Substitutions in a helical minibinder against a phosphoribosyltransferase domain

The target is a phosphoribosyltransferase domain-containing protein from a Vulcanimicrobiota bacterium: MTSVPSDLRRSERTLALARCVDREYAASVPIAIAEIGPALFFLSDFVRNVEVPCEIDFLAVGGDAAARRFTTDLSRPIDGRDVLIVCDRIDDLGRMRFLLGALRERGPRSLALVSSDPLSRAAVAALGEIAIIGEVTP

The starting binder has 77 residues: MSEEELSKMLEDQLEDLVENVEDEEVKEELEELLEDVDEMTASELFILIYFIRKKNPKNLRQVIREVRRRIRERRRR

Backbone model:
Amino acid sequence: MTSVPSDLRRSERTLALARCVDREYAASVPIAIAEIGPALFFLSDFVRNVEVPCEIDFLAVGGDAAARRFTTDLSRPIDGRDVLIVCDRIDDLGRMRFLLGALRERGPRSLALVSSDPLSRAAVAALGEIAIIGEVTP
Amino acid sequence: MSEEELSKMLEDQLEDLVENVEDEEVKEELEELLEDVDEMTASELFILIYFIRKKNPKNLRQVIREVRRRIRERRRR
């Protein structure tokens, strides 16, 4: 199953997203990355339910729309890796677009998004062509 | 292992780690936070332990503030 119902309780959604990751990454070791902030705790809840081997890392984005930068960068390279960006919600679309664009330039094998809260159609459209775990891909 | 057993194990581990924190200001913040350790979730405990081991005081202070905020919010309910 590649689609997660949008009306699940939080714990049920977390488990369902973990099962999607188990299916999609059965032959690899994904690296799950969260911004330092509220998403940390969803990352912890989420990865404890993922059964495939999974690495974690963290980053922080600072600055404003004119000059965003990583104030804490990843501890390991992501070239050739399957990367999962884990968030609870997207409260600053510009920051997320910066983050995704910067990580994409580092050459991961794949880049996908996992969100604790279901993303609005507008947010999905604004993020461009990114795979979203638990959503139907075109 | 039950969620309660995991939390207890993580609480013990956190308390041991805090005793060995070198930055005195961070250590005091952690000791104050530990007064509420029985109100922490397993995820909060795990994240604190992770960032203590990374030895980055700026990031750890941010994590401490996030955990404290979450505890306060749960108390208001």

The target's site comprises a helix bearing P38, L40, F41, S44, D45, V47 and R48, strand residues I56, D57, F58 and T72, and loop residues I36, G37 and S75. The binder covers it with helices 3 and 4, while helix 1 reaches target R48. All structures and binding effects here, however plausible, are computed rather than measured. Each mutant is built on and compared with the reference, the best design so far.

1. Y50A trims a helix 3 tyrosine that rests on target I56 and F58. The binder's predicted grip loosens, and the starting design remains the reference. Alanine makes no lasting contact, and although binder K54 now meets target F58, these hydrophobic strand residues probably need more cover than a methyl group gives.

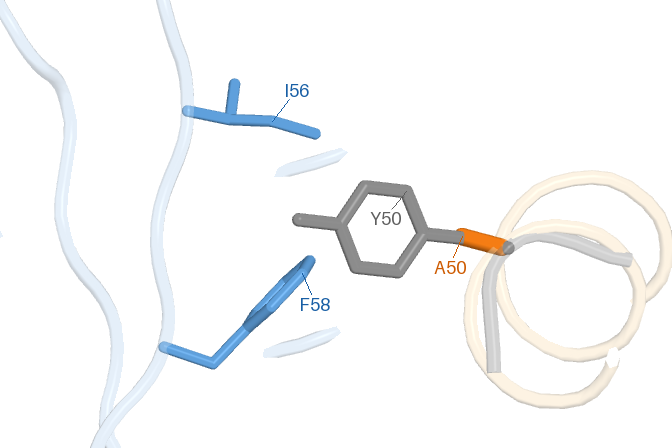
Y50A beside target I56 and F58, with the old side chain gray, the new one orange and target residues blue, as in all close-ups. Dashes in these pictures mark polar contacts in a single prediction; some don't hold up in repeat predictions, and the text doesn't count them.

2. E44V, I47W and N59I come together. Binder E44 lies against target F41, binder I47 against target L40, F41, S44 and F58, and binder N59 touches target I36 and hydrogen-bonds to T72. Predicted affinity drops sharply, and no reliable pose emerges. Tryptophan may be too large for so enclosed a position, but its effect cannot be separated from the others.

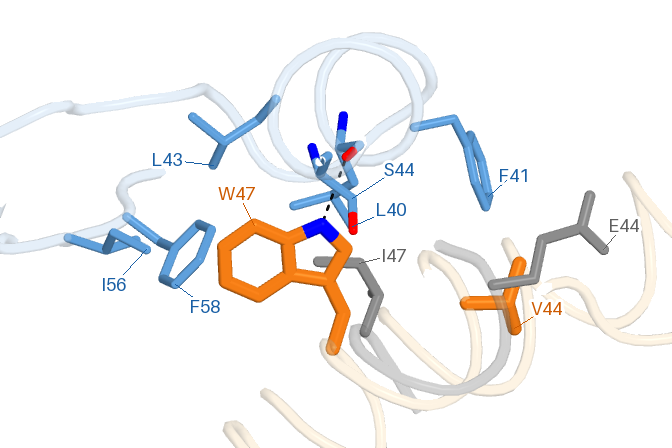
I47W and E44V with target L40, F41, S44 and F58.

3. F46T, I47Y and K54Y all fall in helix 3, where F46 meets target I56, I47 sits amid the site and K54 grazes target S75. Introducing them is expected to lower binding greatly. The binder cannot be placed with confidence; crowding at its position 47 and loss of the ring at 46 are both possible causes.

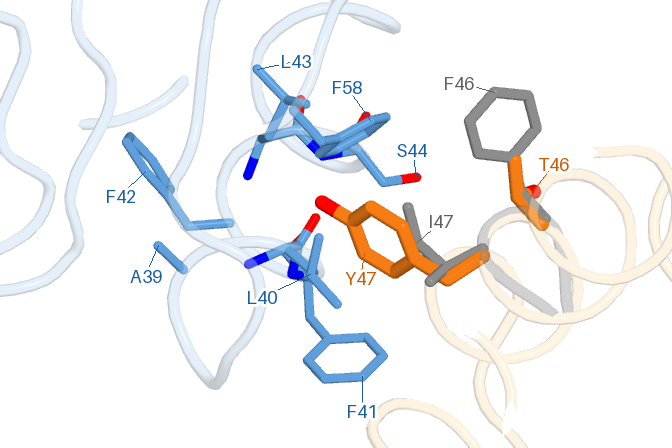
I47Y and F46T, overlaid on the reference pose, near target L40, F41, S44 and F58.

4. Y50L replaces the tyrosine on target I56 and F58, and Q62E a helix 4 glutamine that touches target I36 and hydrogen-bonds to its backbone. For predicted binding, the result is a gain, and this mutant becomes the reference. Binder L50 and K54 both contact target F58, while binder E62 stays against target I36 without the hydrogen bond. Leucine may supply the hydrophobic cover that alanine lacked, though either substitution could be responsible.

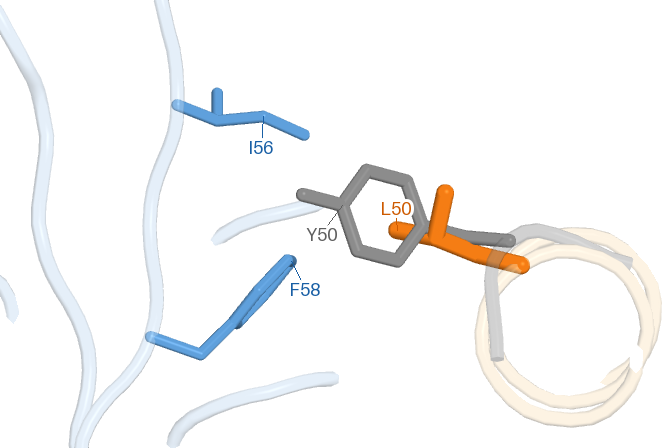
Y50L beside target I56 and F58.

5. A42L, N59Q and E62L change a binder alanine that skims target R48, the asparagine bonded to target T72, and the glutamate on target I36. Modelled affinity stands far below that of the reference. Binder L42 gains nothing, Q59 keeps its neighbours but loses the hydrogen bond, and L62 makes no stable contact. The salt bridge from binder E3 to target R48 also goes, so several losses may add up.

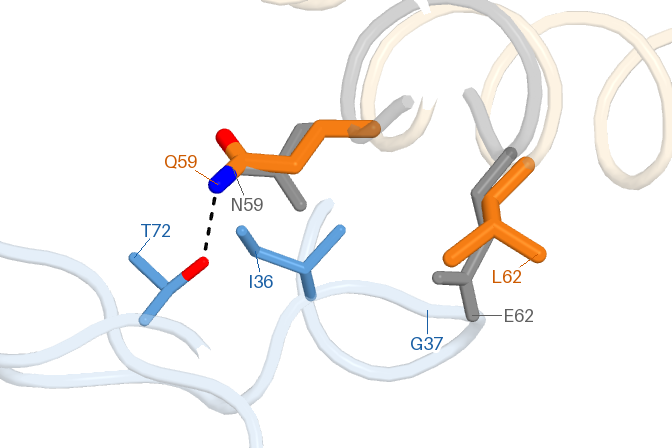
N59Q and E62L near target I36, G37 and T72.

6. The binder is altered by K54M, at the helix 3 lysine lying against target F58. Its predicted grip is much weakened. Methionine touches the same ring, so the contacts do not explain the loss.

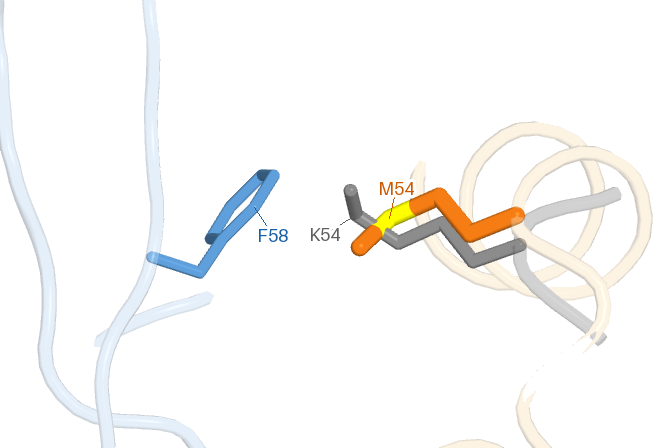
K54M beside target F58.

7. N59I, E62V and R70M make helix 4 more hydrophobic where it meets target I36, T72 and F41. This mutant's computed affinity decreases steeply. Binder I59 still touches target I36 and T72 but cannot form the hydrogen bond, binder V62 only brushes target I36, and binder M70 stays on target F41. As in mutant 5, the missing bond to target T72 is a suspect, though not an isolated one.

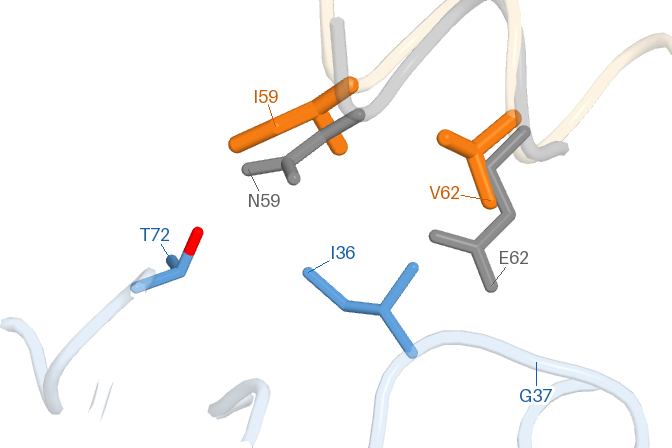
N59I and E62V near target I36, G37 and T72.

8. E3L, E62P and E66R replace binder glutamates that respectively pair with target R48, touch I36, and lie over G37, P38 and F41. Introducing them is predicted to cut binding severely, and the pose becomes uncertain. Proline may disrupt helix 4, while leucine necessarily gives up the salt bridge.

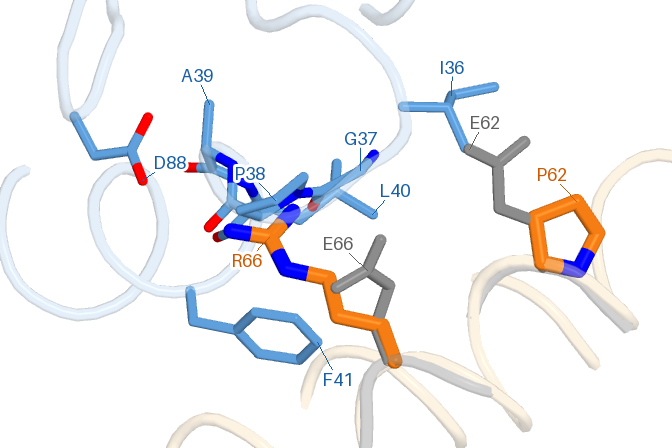
E66R and E62P, overlaid on the reference pose, near target I36, G37, P38 and F41.

9. S43A, E44A and F51L shrink side chains along helix 3. Binder S43 hydrogen-bonds to target S44 and D45, binder E44 touches target F41, and binder F51 covers target I36, L40 and F58. The predicted result is a large loss relative to the reference, with no dependable pose. Leucine may underfill the space left by phenylalanine, but the other substitutions could matter as much.

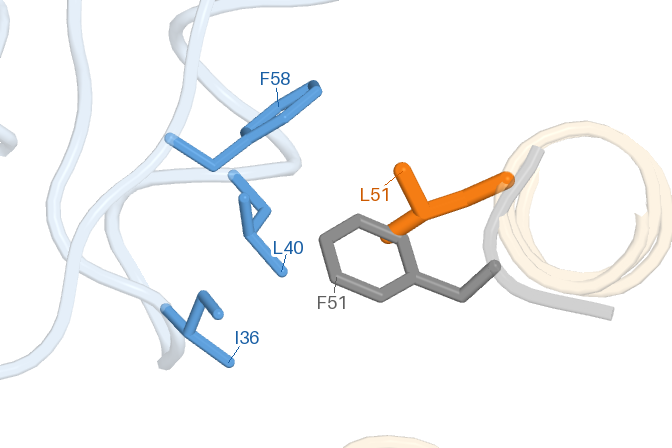
F51L, overlaid on the reference pose, with target I36, L40 and F58.

10. S43A, E66L and R76A remove the serine bonded to target S44 and D45, the glutamate over target G37, P38 and F41, and an arginine without regular target contact. Predicted affinity stands above that of the reference, and all three are carried forward. Binder A43 and L66 both meet target F41, L66 also touches target G37, and binder A76 remains free; binder E62 leaves target I36. Nonpolar surroundings for the target's F41 ring plausibly outweigh the lost hydrogen bonds. S43A alone is therefore unlikely to explain mutant 9.

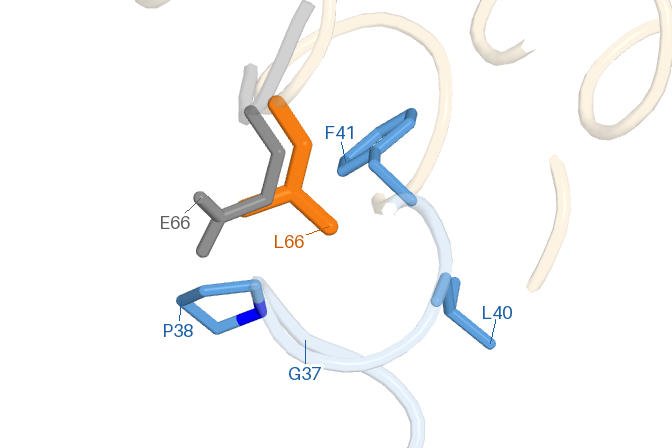
E66L against target G37, P38, L40 and F41.

11. The binder is altered by L6E, at a helix 1 leucine resting on target R48. Its modelled grip tightens, making this the new reference. Binder E6 takes over the salt bridge to target R48 from binder E3, and binder F46 gains contact with target V47 and R48. Position 6 may simply be the better place from which to offer that arginine a negative charge.

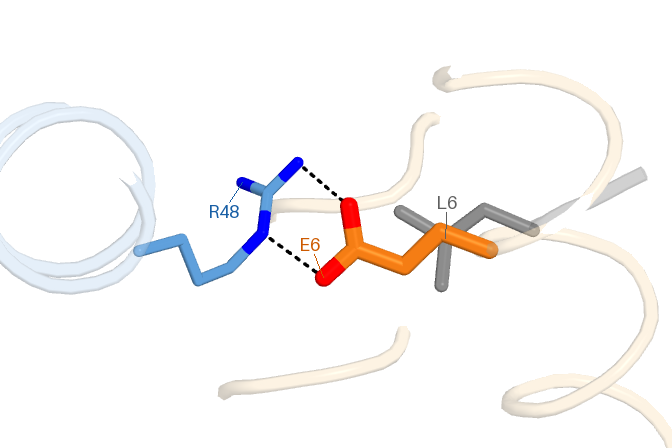
L6E beside target R48.

12. R70Y replaces the helix 4 arginine that lies on target F41. Predicted affinity falls a long way. Tyrosine still touches the ring, the backbone of binder A43 bonds to target S44, and binder E62 returns to target I36, but binder L50 loses target F58. The rigid side chain may shift the binder away from the strand.

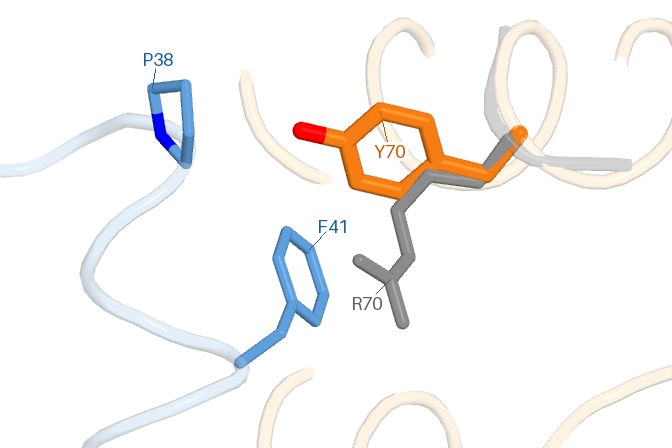
R70Y near target P38 and F41.

13. A42E, E44W and F46E alter the start of helix 3. Binder A42 grazes target S44 and R48, binder E44 meets target F41, and binder F46 spans target S44, V47, R48 and I56. Introducing them is expected to lower binding drastically, and no convincing pose is found. A carboxylate against target V47 and I56 is a likely burden, though the tryptophan may also obstruct.

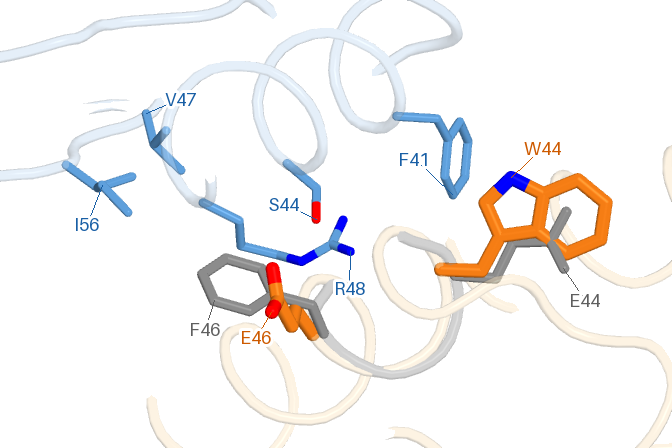
F46E and E44W, overlaid on the reference pose, with target F41, S44, V47, R48 and I56.

14. E44K reverses the charge of the binder residue on target F41, and N59A removes the amide that touches target I36 and bonds to T72. For computed binding, the result is a heavy loss, and the binder's placement is unresolved. Lysine could be unwelcome near the target's R48, and alanine cannot make the hydrogen bond; either might be the cause.

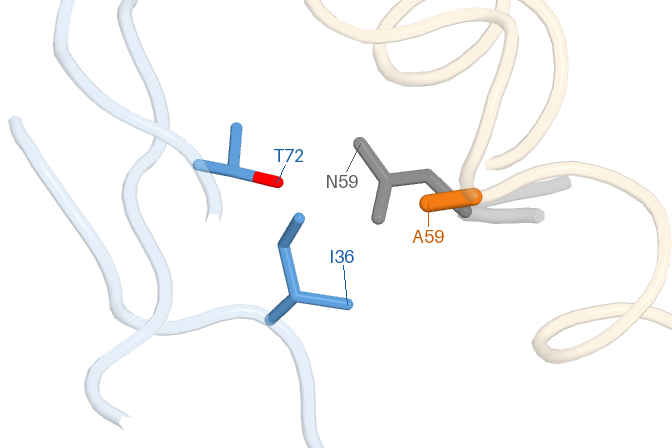
N59A, overlaid on the reference pose, near target I36 and T72.

15. F46Y adds a hydroxyl to the binder ring spanning target S44, V47, R48 and I56. Predicted affinity stands about level with the reference, which is retained. Tyrosine keeps the same neighbours, and the backbone of binder A43 bonds to target S44. The ring probably does the work, with room for the hydroxyl but little use for it.

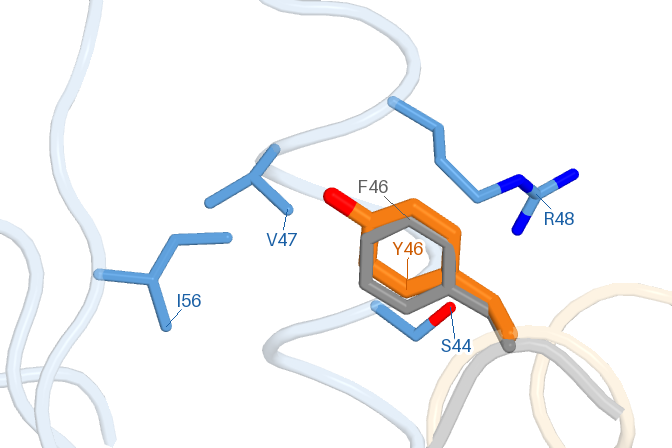
F46Y with target S44, V47, R48 and I56.

16. The binder is altered by R70A, truncating the arginine on target F41. Its predicted grip loosens, though less than with tyrosine. Binder A70 no longer reaches the ring, and binder I47 loses it too; the bond from the binder's A43 backbone to target S44 and the contact of binder E62 with target I36 do not compensate. Arginine's long, flexible, charged side chain seems to suit this ring better than either replacement.

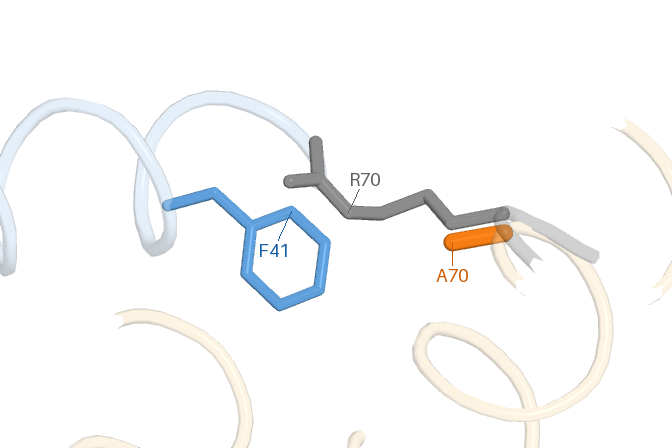
R70A beside target F41.

17. I47M and L66I change the binder isoleucine on target L40, F41 and S44 and the leucine on target G37 and F41. Modelled affinity decreases greatly. Binder M47 additionally reaches target L43 and F58, and binder I66 keeps the same partners, so the contacts offer no explanation. Methionine's flexibility or isoleucine's poorer fit in helix 4 may be the cost.

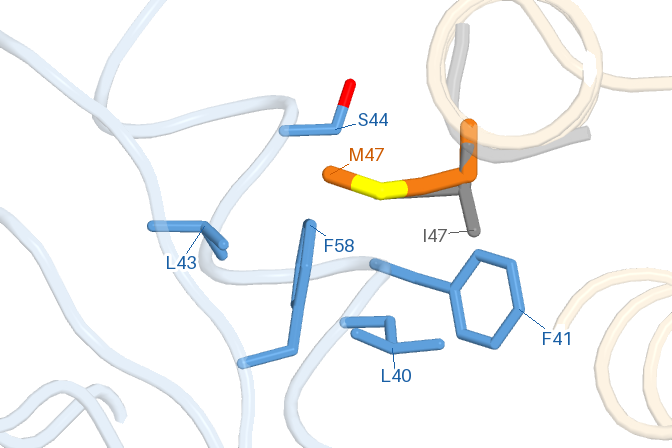
I47M with target L40, F41, L43, S44 and F58.

The best design is mutant 11, which carries L6E, S43A, Y50L, Q62E, E66L and R76A. It is predicted to bind far better than the starting design, with a confidently modelled interface.

Its sequence is: MSEEEESKMLEDQLEDLVENVEDEEVKEELEELLEDVDEMTAAELFILILFIRKKNPKNLREVIRLVRRRIRERRAR

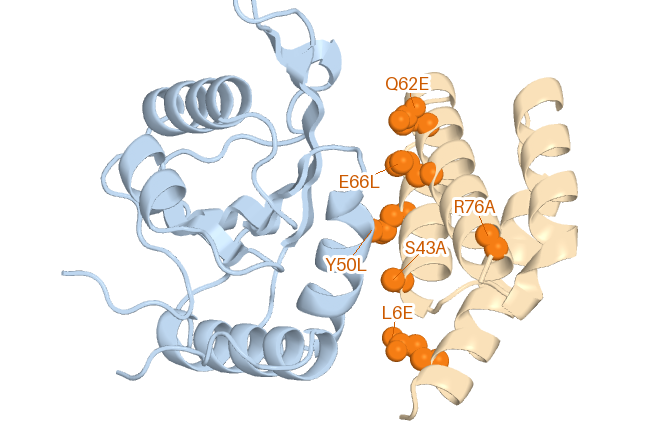
The final complex, with the target pale blue, the binder pale orange and side chains that differ from the start as orange spheres.

The predictions favor a largely nonpolar face with polar partners at its edges. Target F41 is enclosed by binder A43, E44, I47, L66, V67 and R70. The target's I36, L40, I56 and F58 patch takes hydrophobic side chains: a phenylalanine or tyrosine at binder position 46, isoleucine at 47, leucine at 50 and phenylalanine at 51. At the edges, the models favor a glutamate at binder position 6 for target R48, an asparagine at 59 for target T72, and a lysine at 54 beside target F58.

Single substitutions argue against alanine at binder position 50, methionine at 54, and alanine or tyrosine at 70. Every mutant changing binder E44, I47, F51 or N59 is also predicted to bind far worse, but each carries other substitutions, so keeping those residues is a precaution. Added bulk or hydrophobicity does not reliably help: the predictions favor side chains that fit closely and leave the target's R48 and T72 with polar partners.